The target is a four helix bundle protein from Candidatus Falkowbacteria.

Target sequence: MEPFRFLHFKVYQDAKNYFKKILVISERVKSYSFKDQIRRASLSIILNIAEGSSRKSDLEFARFLEISIGSLNEVAACIDIMKELNKINETEYKKFMSEAEELAKQLGGFIKMLRAKKVKC

Starting binder sequence: KDYKKVVKRILKNAASNPSFARMLLDAGKAAEEEHHHHHHHHGFSKEEQDFVDKEAKKAEKKMEKKGYPSEHRYREIKSFLFVILAELQ

The predicted pose of the binder on its target:
């Protein structure tokens, strides 16, 4: 098994770039607990891609990518709340939600490919 | 912005979306732990406290009816709602 093969995944690099942007806007939240949740949820997307990539089974890999999608949905909820709190404007909201949607499409397509494929290990 | 409208909109979204609900409960748990050794709810009016209490109870019941994990979730929901109120100040 290739070590750290997740470094070659476009979705991993895109999730990492998204996390960097989340870190910037999270500084607009005063409460530590909510700020920490935003950061933990966005990092979890990345870490579950990496964790899944180390699994021998494509089915198990897909399961970890589903966890990443769950974390991505949690980030979307955080972004929605930040807009309700006037921490981000409509333009920023649309940008962050559009990037979340793109990541969701990449993760979903990856899962679909893994489940359609029967890989002999 | 009217804090009551903001809270109700957030809770409506949580009731309709499992990931939203999970985020809310996790953030509320962290908020409860942050305030464990402090006097939480200081600086909020009786009206604000009563509103939060009422809405947290309603939200817990809605989450339970939809099959979300809800055992002992009232305090986590309430803690998160106070975070929301604090951010609006």
């Amino acid at each position: 098994m290739e070590p750290f093969r997740f470094l070659h995944f476009k979705v991993y690099q895109d999730a990492k770039n998204y996390f960097k942007k989340i870190l910037v806007i999270s500084e607009r939240v005063k409460s530590y607990s909510f700020k920490d949740q935003i950061r933990r949820a966005s990092l979890s997307i990345i870490l579950n891609i990496a964790e899944g990539s180390s699994r021998k089974s494509d089915l198990e890999f897909a399961r970890f990518l589903e966890i990443s999608i769950g974390s991505l949905n949690e980030v979307a909820a955080c972004i929605d709340i930040m807009k309700e709190l006037n921490k981000i404007n409509e333009t920023e909201y649309k940008k962050f939600m559009s990037e979340a949607e793109e990541l969701a499409k990449q993760l979903g397509g990856f899962i679909k490919m893994l489940r359609a494929k029967k890989v002999k290990c | 912005k009217d804090y009551k409208k903001v809270v109700k909109r957030i809770l409506k979204n949580a009731a309709s979306n499992p990931s939203f609900a999970r985020m809310l409960l996790d953030a509320g748990k962290a908020a409860e732990e942050e305030h464990h050794h402090h006097h939480h709810h200081h600086g909020f009016s009786k009206e604000e406290q009563d509103f939060v209490d009422k809405e947290a109870k309603k939200a817990e019941k809605k989450m339970e009816k939809k099959g979300y994990p809800s055992e002992h979730r009232y305090r986590e929901i309430k803690s998160f709602l106070f975070v929301i109120l604090a951010e609006l100040q």

All structures and outcomes here are computational predictions of the binding interface, not measurements.

## Round 1: position 88

Problem: Is swapping the binder's leucine 88 to phenylalanine predicted to be deleterious to binding?

Solution: Yes, deleterious, so the starting design remains the running best. At the end of the binder's fourth helix, either side chain rests against target Leu85. Elsewhere, binder Ala30 loses target Ser33, and binder Phe80 loses target Phe34. The larger ring may shift the binder without finding a new partner.

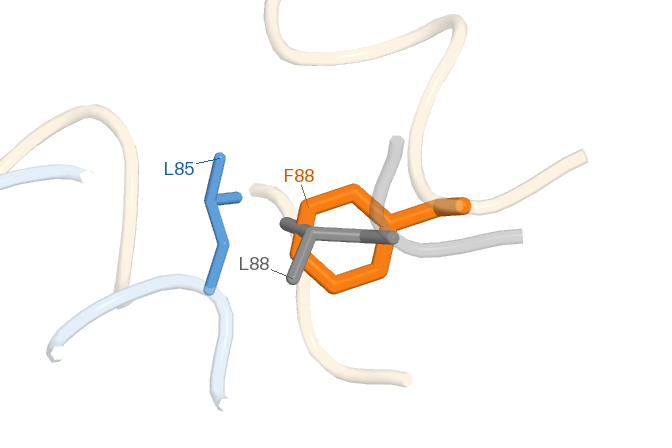
Leucine 88 to phenylalanine beside target Leu85, with the old side chain gray, the new one orange and target residues blue. Each close-up shows one of several predicted models, with close polar atoms joined by dashes; a bond that most other predictions lack is treated as absent in the text.

## Round 2: position 80

Problem: If I change phenylalanine 80 to valine, does predicted binding go down?

Solution: Yes, it drops sharply, and the swap is discarded. From the fourth helix, Phe80 packs against target Phe34 and Ile81, whereas valine makes no lasting contact. Binder Ile10 picks up target Glu84, but binder Ala27 loses target Gln37. Valine is probably too short to reach the hydrophobic patch.

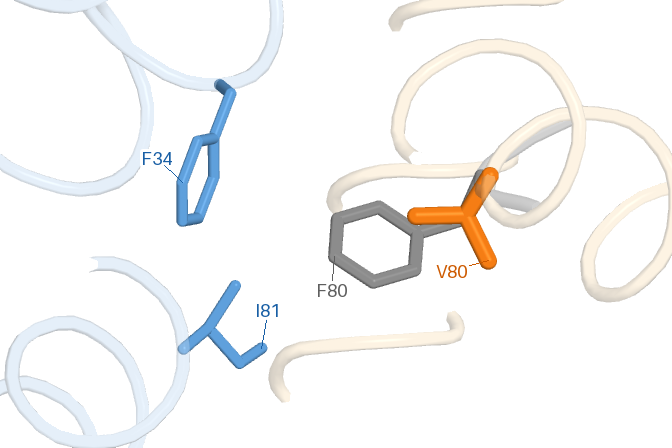
Phenylalanine 80 to valine, with target Phe34 and Ile81.

## Round 3: position 23

Problem: Would ordering methionine 23 to leucine give me a better predicted binder than I have now?

Solution: No, a worse binder, so methionine stays. Met23, in the second helix, nestles among target Gln37, Glu74, Ala77, Cys78 and Ile81. Leucine keeps all of these except Ile81. It is similarly hydrophobic, but its shorter, branched shape seems to fill the site less well than a flexible, unbranched chain.

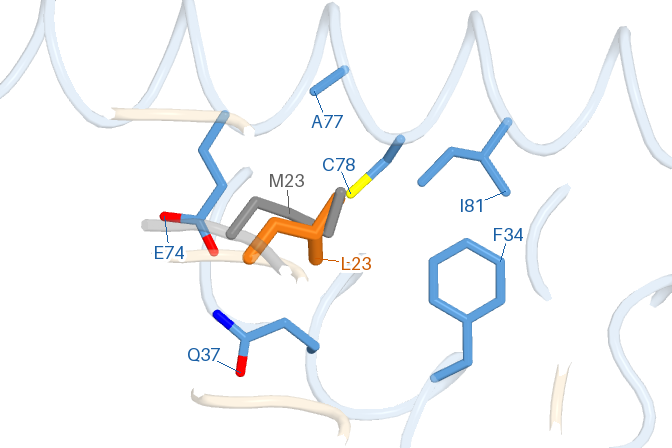
Methionine 23 to leucine, with target Phe34, Gln37, Glu74, Ala77, Cys78 and Ile81.

## Round 4: position 87

Problem: Does glutamate 87 to arginine reduce the binder's predicted affinity?

Solution: Yes, affinity seems to fall steeply, and glutamate is kept. Glu87, in the fourth helix, lies against target Val29, Lys30, Leu85 and Lys87. It hydrogen bonds to the backbone of target Lys30 and Ser31 and forms a salt bridge with target Lys87. The arginine variant cannot be placed reliably on the target, plausibly because a positive group is ill suited to a lysine-flanked site that holds a carboxylate.

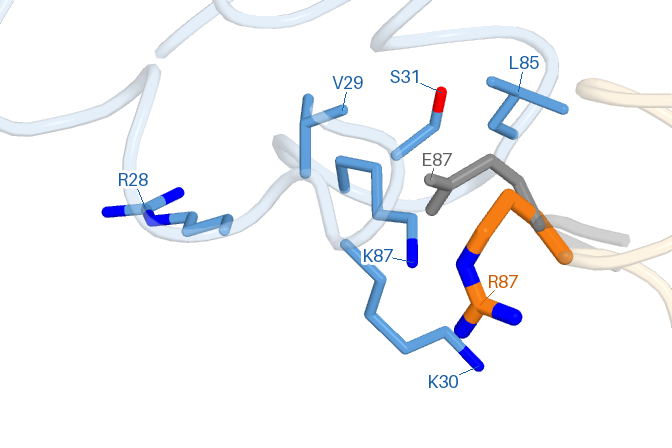
Glutamate 87 to arginine, laid onto the earlier design's pose, with target Arg28, Val29, Lys30, Ser31, Leu85 and Lys87.

## Round 5: position 20

Problem: Is phenylalanine 20 to leucine deleterious to modelled binding?

Solution: Yes, it is, and the swap is left behind. Phe20, in the second helix, covers target Ala77, Asp80 and Ile81. Leucine holds Ala77 and Ile81 but no longer meets Asp80, and binder Phe80 also parts from target Phe34. An aromatic ring's breadth appears to matter here.

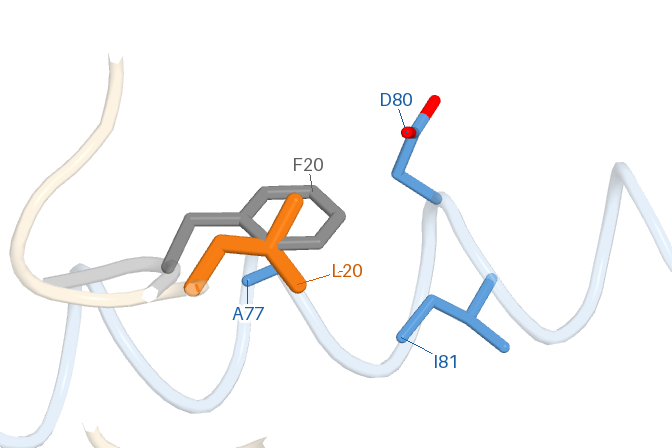
Phenylalanine 20 to leucine, with target Ala77, Asp80 and Ile81.

## Round 6: position 30

Problem: If I introduce alanine 30 to valine, is binding expected to go down?

Solution: No, it goes up, and this design becomes the running best. Ala30, further along the second helix, touches only target Ser33, while valine reaches target Tyr32 as well. Binder Glu34 now also leans on Tyr32, and binder Arg22 adds packing against target Glu74. The extra methyl groups likely fill spare room beside the tyrosine ring.

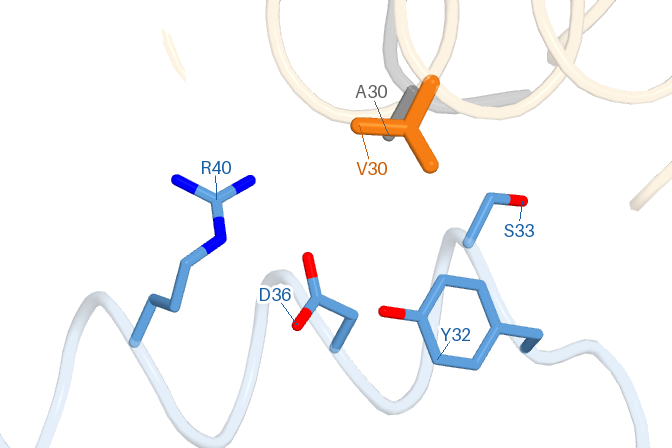
Alanine 30 to valine, with target Tyr32, Ser33, Asp36 and Arg40.

## Round 7: position 80

Problem: Would ordering phenylalanine 80 to isoleucine improve on the running best, as predicted?

Solution: No, it gives a much worse binder and is dropped. Like valine, isoleucine fails to hold target Phe34 and Ile81, and binder Ile84 also loses target Leu85. Hydrophobic character alone seems insufficient without the ring's reach and flat face.

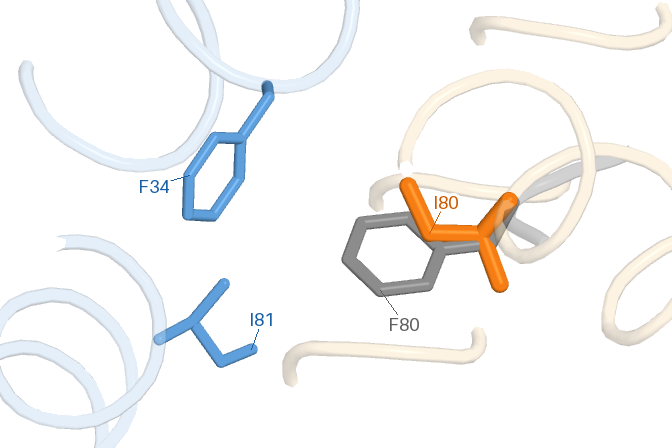
Phenylalanine 80 to isoleucine, with target Phe34 and Ile81.

## Round 8: position 87

Problem: Does glutamate 87 to tryptophan reduce computed affinity for the target?

Solution: Yes, affinity seems to decrease greatly, so the running best stands. As with arginine, no trustworthy bound arrangement emerges. Tryptophan is bulky and uncharged, and presumably replaces neither the hydrogen bonds to the target's Lys30 and Ser31 backbone nor the salt bridge to its Lys87. Avoiding a positive charge is apparently not enough.

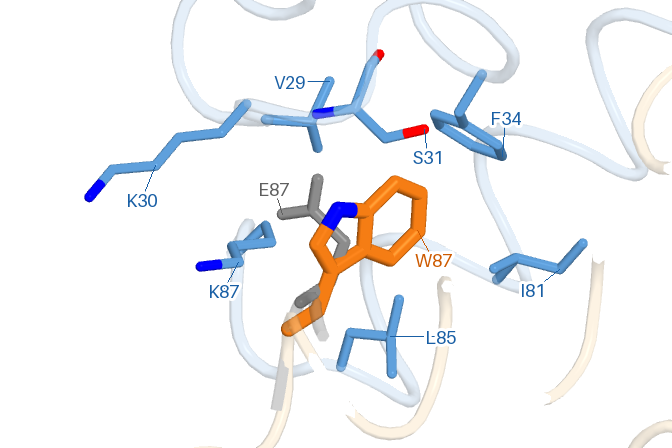
Glutamate 87 to tryptophan, with target Val29, Lys30, Ser31, Phe34, Ile81, Leu85 and Lys87.

## Round 9: position 34

Problem: Is glutamate 34 to glutamine predicted to harm binding?

Solution: No, it is neutral, and it is not carried forward. Both side chains rest on target Tyr32 from the second helix, and binder Val6 gains a contact with target Glu84. The two residues are nearly the same shape, which suggests that charge matters little for this packing.

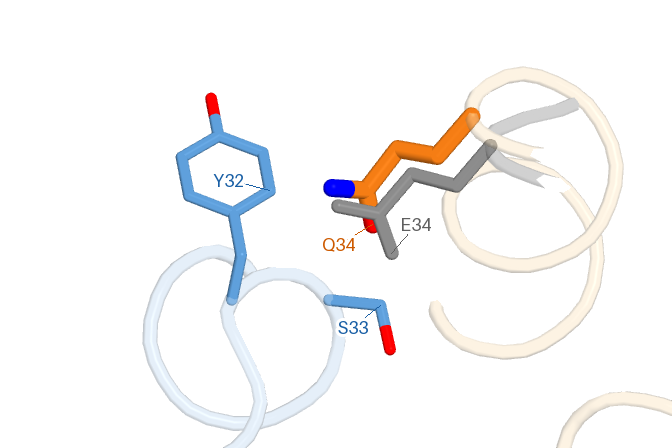
Glutamate 34 to glutamine, with target Tyr32 and Ser33.

## Round 10: position 80

Problem: If I change phenylalanine 80 to tyrosine, does modelled binding go down?

Solution: Yes, it drops a long way, and phenylalanine stays. Tyrosine leaves target Phe34 and Ile81 to pack against and hydrogen bond with target Gln37. Binder Glu87 gains packing on target Ser31, but binder Asn13 loses its hydrogen bond to target Asp80, and binder Ser19 and Arg22 stop packing on target Asn73 and Glu74, respectively. The hydroxyl's need for a polar partner may draw the ring off its hydrophobic patch and disturb the wider interface.

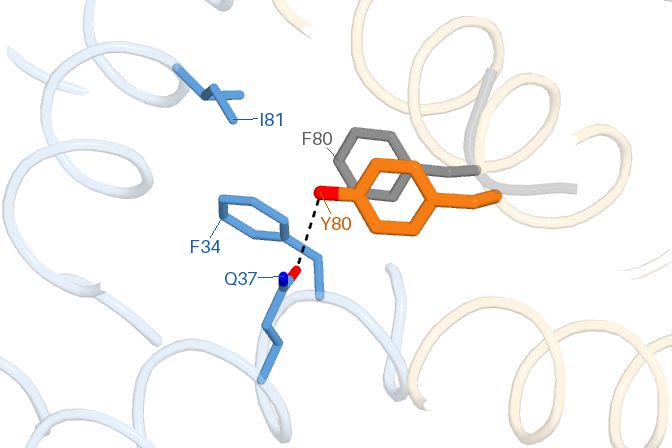
Phenylalanine 80 to tyrosine, with target Phe34, Gln37 and Ile81.

## Round 11: position 20

Problem: Would ordering phenylalanine 20 to tyrosine give me a better predicted binder?

Solution: Yes, a better binder, and it becomes the running best, with Val30 retained. Tyrosine preserves the packing on target Ala77, Asp80 and Ile81 and adds a hydrogen bond to Asp80. Unlike at binder position 80, the ring already lies beside an acceptor, so the hydroxyl probably earns its bond without sacrificing any packing.

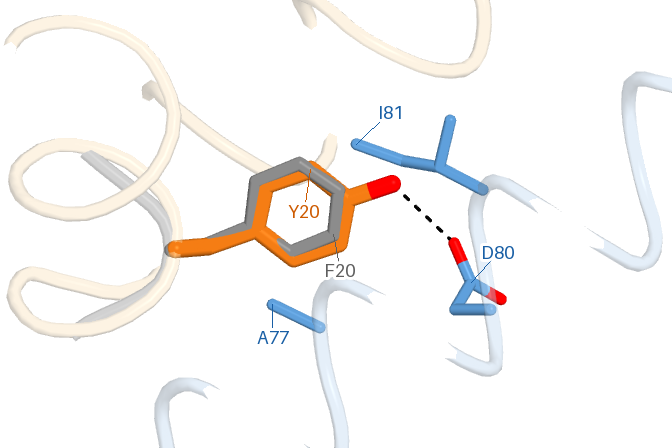
Phenylalanine 20 to tyrosine, with target Ala77, Asp80 and Ile81.

## Round 12: position 77

Problem: Does isoleucine 77 to valine reduce the binder's predicted affinity?

Solution: No, affinity seems steady, and the running best is unchanged. This fourth-helix position has no persistent contact with the target in either form, so trimming a carbon likely goes unnoticed at the interface.

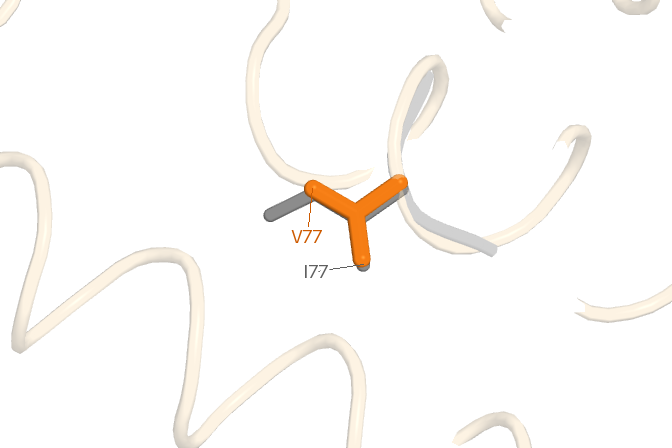
Isoleucine 77 to valine, with no target residue close enough to draw.

## Round 13: position 23

Problem: Is methionine 23 to tyrosine expected to be deleterious to binding?

Solution: Yes, severely so, and it is discarded. Tyrosine keeps target Gln37, Glu74, Cys78 and Ile81 but gives up Ala77, and it newly packs on target Phe34 and hydrogen bonds to its backbone. Binder Val83 also meets Phe34, and binder Glu87 gains a backbone hydrogen bond with target Lys87. However, binder Phe80 loses both Phe34 and Ile81. The rigid ring seems to crowd out Phe80, at a cost the new contacts do not repay.

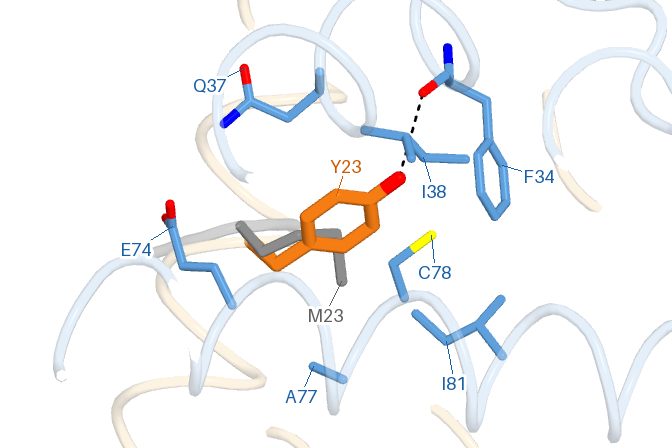
Methionine 23 to tyrosine, with target Phe34, Gln37, Ile38, Glu74, Ala77, Cys78 and Ile81.

## Round 14: position 37

Problem: If I introduce histidine 37 to glutamate, does computed binding go down?

Solution: No, it holds steady, and histidine is retained. Neither residue engages the target consistently from this part of the second helix, so the added negative charge probably has nothing on the target to attract or repel.

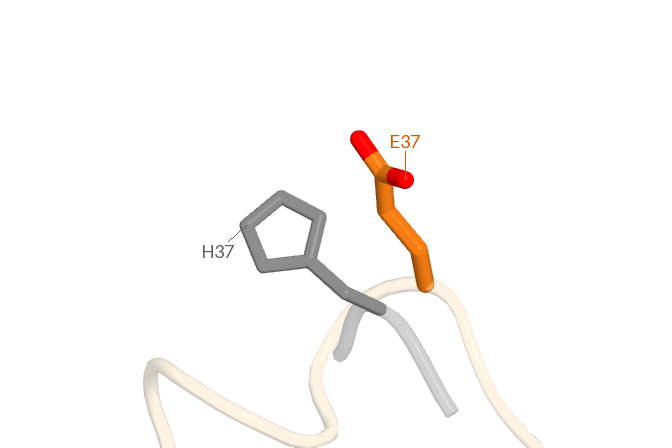
Histidine 37 to glutamate, with no target residue near enough to show.

## Round 15: position 10

Problem: Would ordering isoleucine 10 to valine give me a better binder, by prediction?

Solution: No, an equivalent binder, so isoleucine stays. From the first helix, both residues touch target Ile81. The smaller branched side chain seems sufficient to maintain that hydrophobic contact.

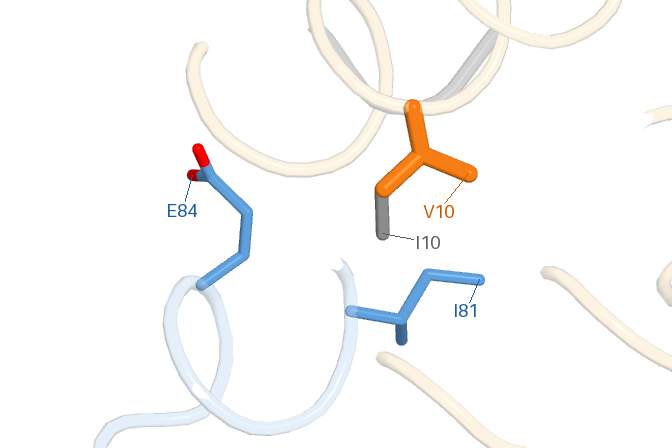
Isoleucine 10 to valine, with target Ile81 and Glu84.

## Round 16: position 88

Problem: With Tyr20 and Val30 now in the binder, does leucine 88 to phenylalanine reduce predicted affinity?

Solution: Yes, affinity seems to decrease, and leucine is kept again. Either residue sits against target Leu85, and this time nothing changes elsewhere. The contacts do not explain the decline, which also means the losses in round 1 may not be the whole story there.

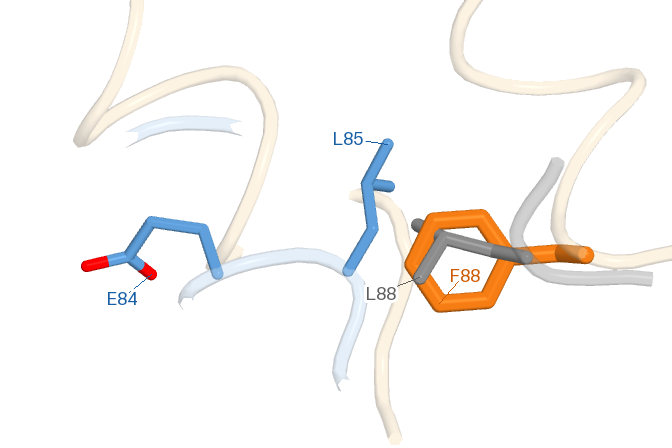
Leucine 88 to phenylalanine, with target Glu84 and Leu85.

## Round 17: position 87

Problem: Is glutamate 87 to aspartate deleterious to predicted binding?

Solution: Yes, though less so than arginine or tryptophan, and it is not adopted. Aspartate keeps the hydrogen bonds to the backbone of target Lys30 and Ser31, the packing on Lys30 and the salt bridge with target Lys87. It no longer packs against target Val29, Leu85 or Lys87. The carboxylate appears to secure the polar contacts, while glutamate's extra methylene allows a snugger fit.

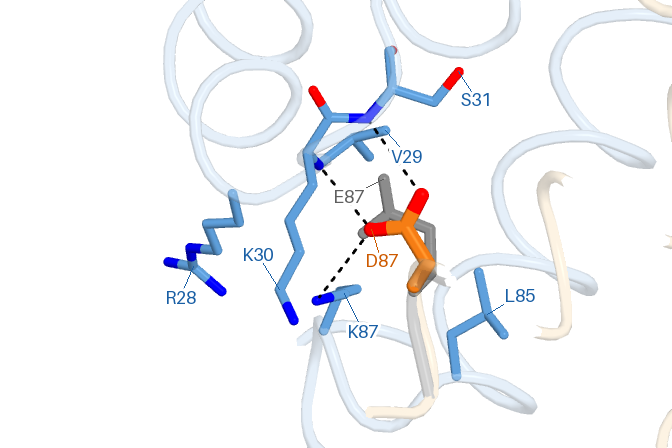
Glutamate 87 to aspartate, with target Arg28, Val29, Lys30, Ser31, Leu85 and Lys87.

## What the target wants

The best design overall comes from round 11 and carries alanine 30 to valine and phenylalanine 20 to tyrosine. It is predicted to bind far better than the starting design, with a confidently modelled interface.

Final binder sequence: KDYKKVVKRILKNAASNPSYARMLLDAGKVAEEEHHHHHHHHGFSKEEQDFVDKEAKKAEKKMEKKGYPSEHRYREIKSFLFVILAELQ

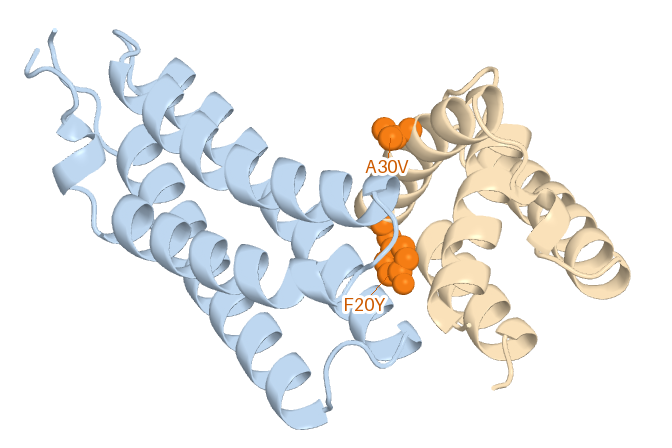
The final complex, with the target pale blue, the binder pale orange and the swapped side chains, Tyr20 and Val30, as orange spheres.

The predictions favor a hydrophobic center around target Phe34, Ala77, Cys78 and Ile81, filled by a flexible methionine at binder position 23 and a plain phenylalanine ring at 80. At binder position 87 they favor glutamate, which has both the charge and the length to fit the target's Val29 to Ser31 loop and Lys87. Binder position 20 does best with tyrosine, which packs while hydrogen bonding to target Asp80. Valine is preferred to alanine at 30, beside target Tyr32, and leucine to phenylalanine at 88, against target Leu85. Binder positions 10, 34, 37 and 77 tolerate the swaps tried.

The predictions disfavor shorter aliphatic side chains at binder positions 20, 23 and 80, and shortening, reversing or removing the acidic side chain at 87. They also disfavor tyrosine at 23 or 80, where a new hydrogen bond comes at the expense of the packing on target Phe34 and Ile81 that Phe80 provides.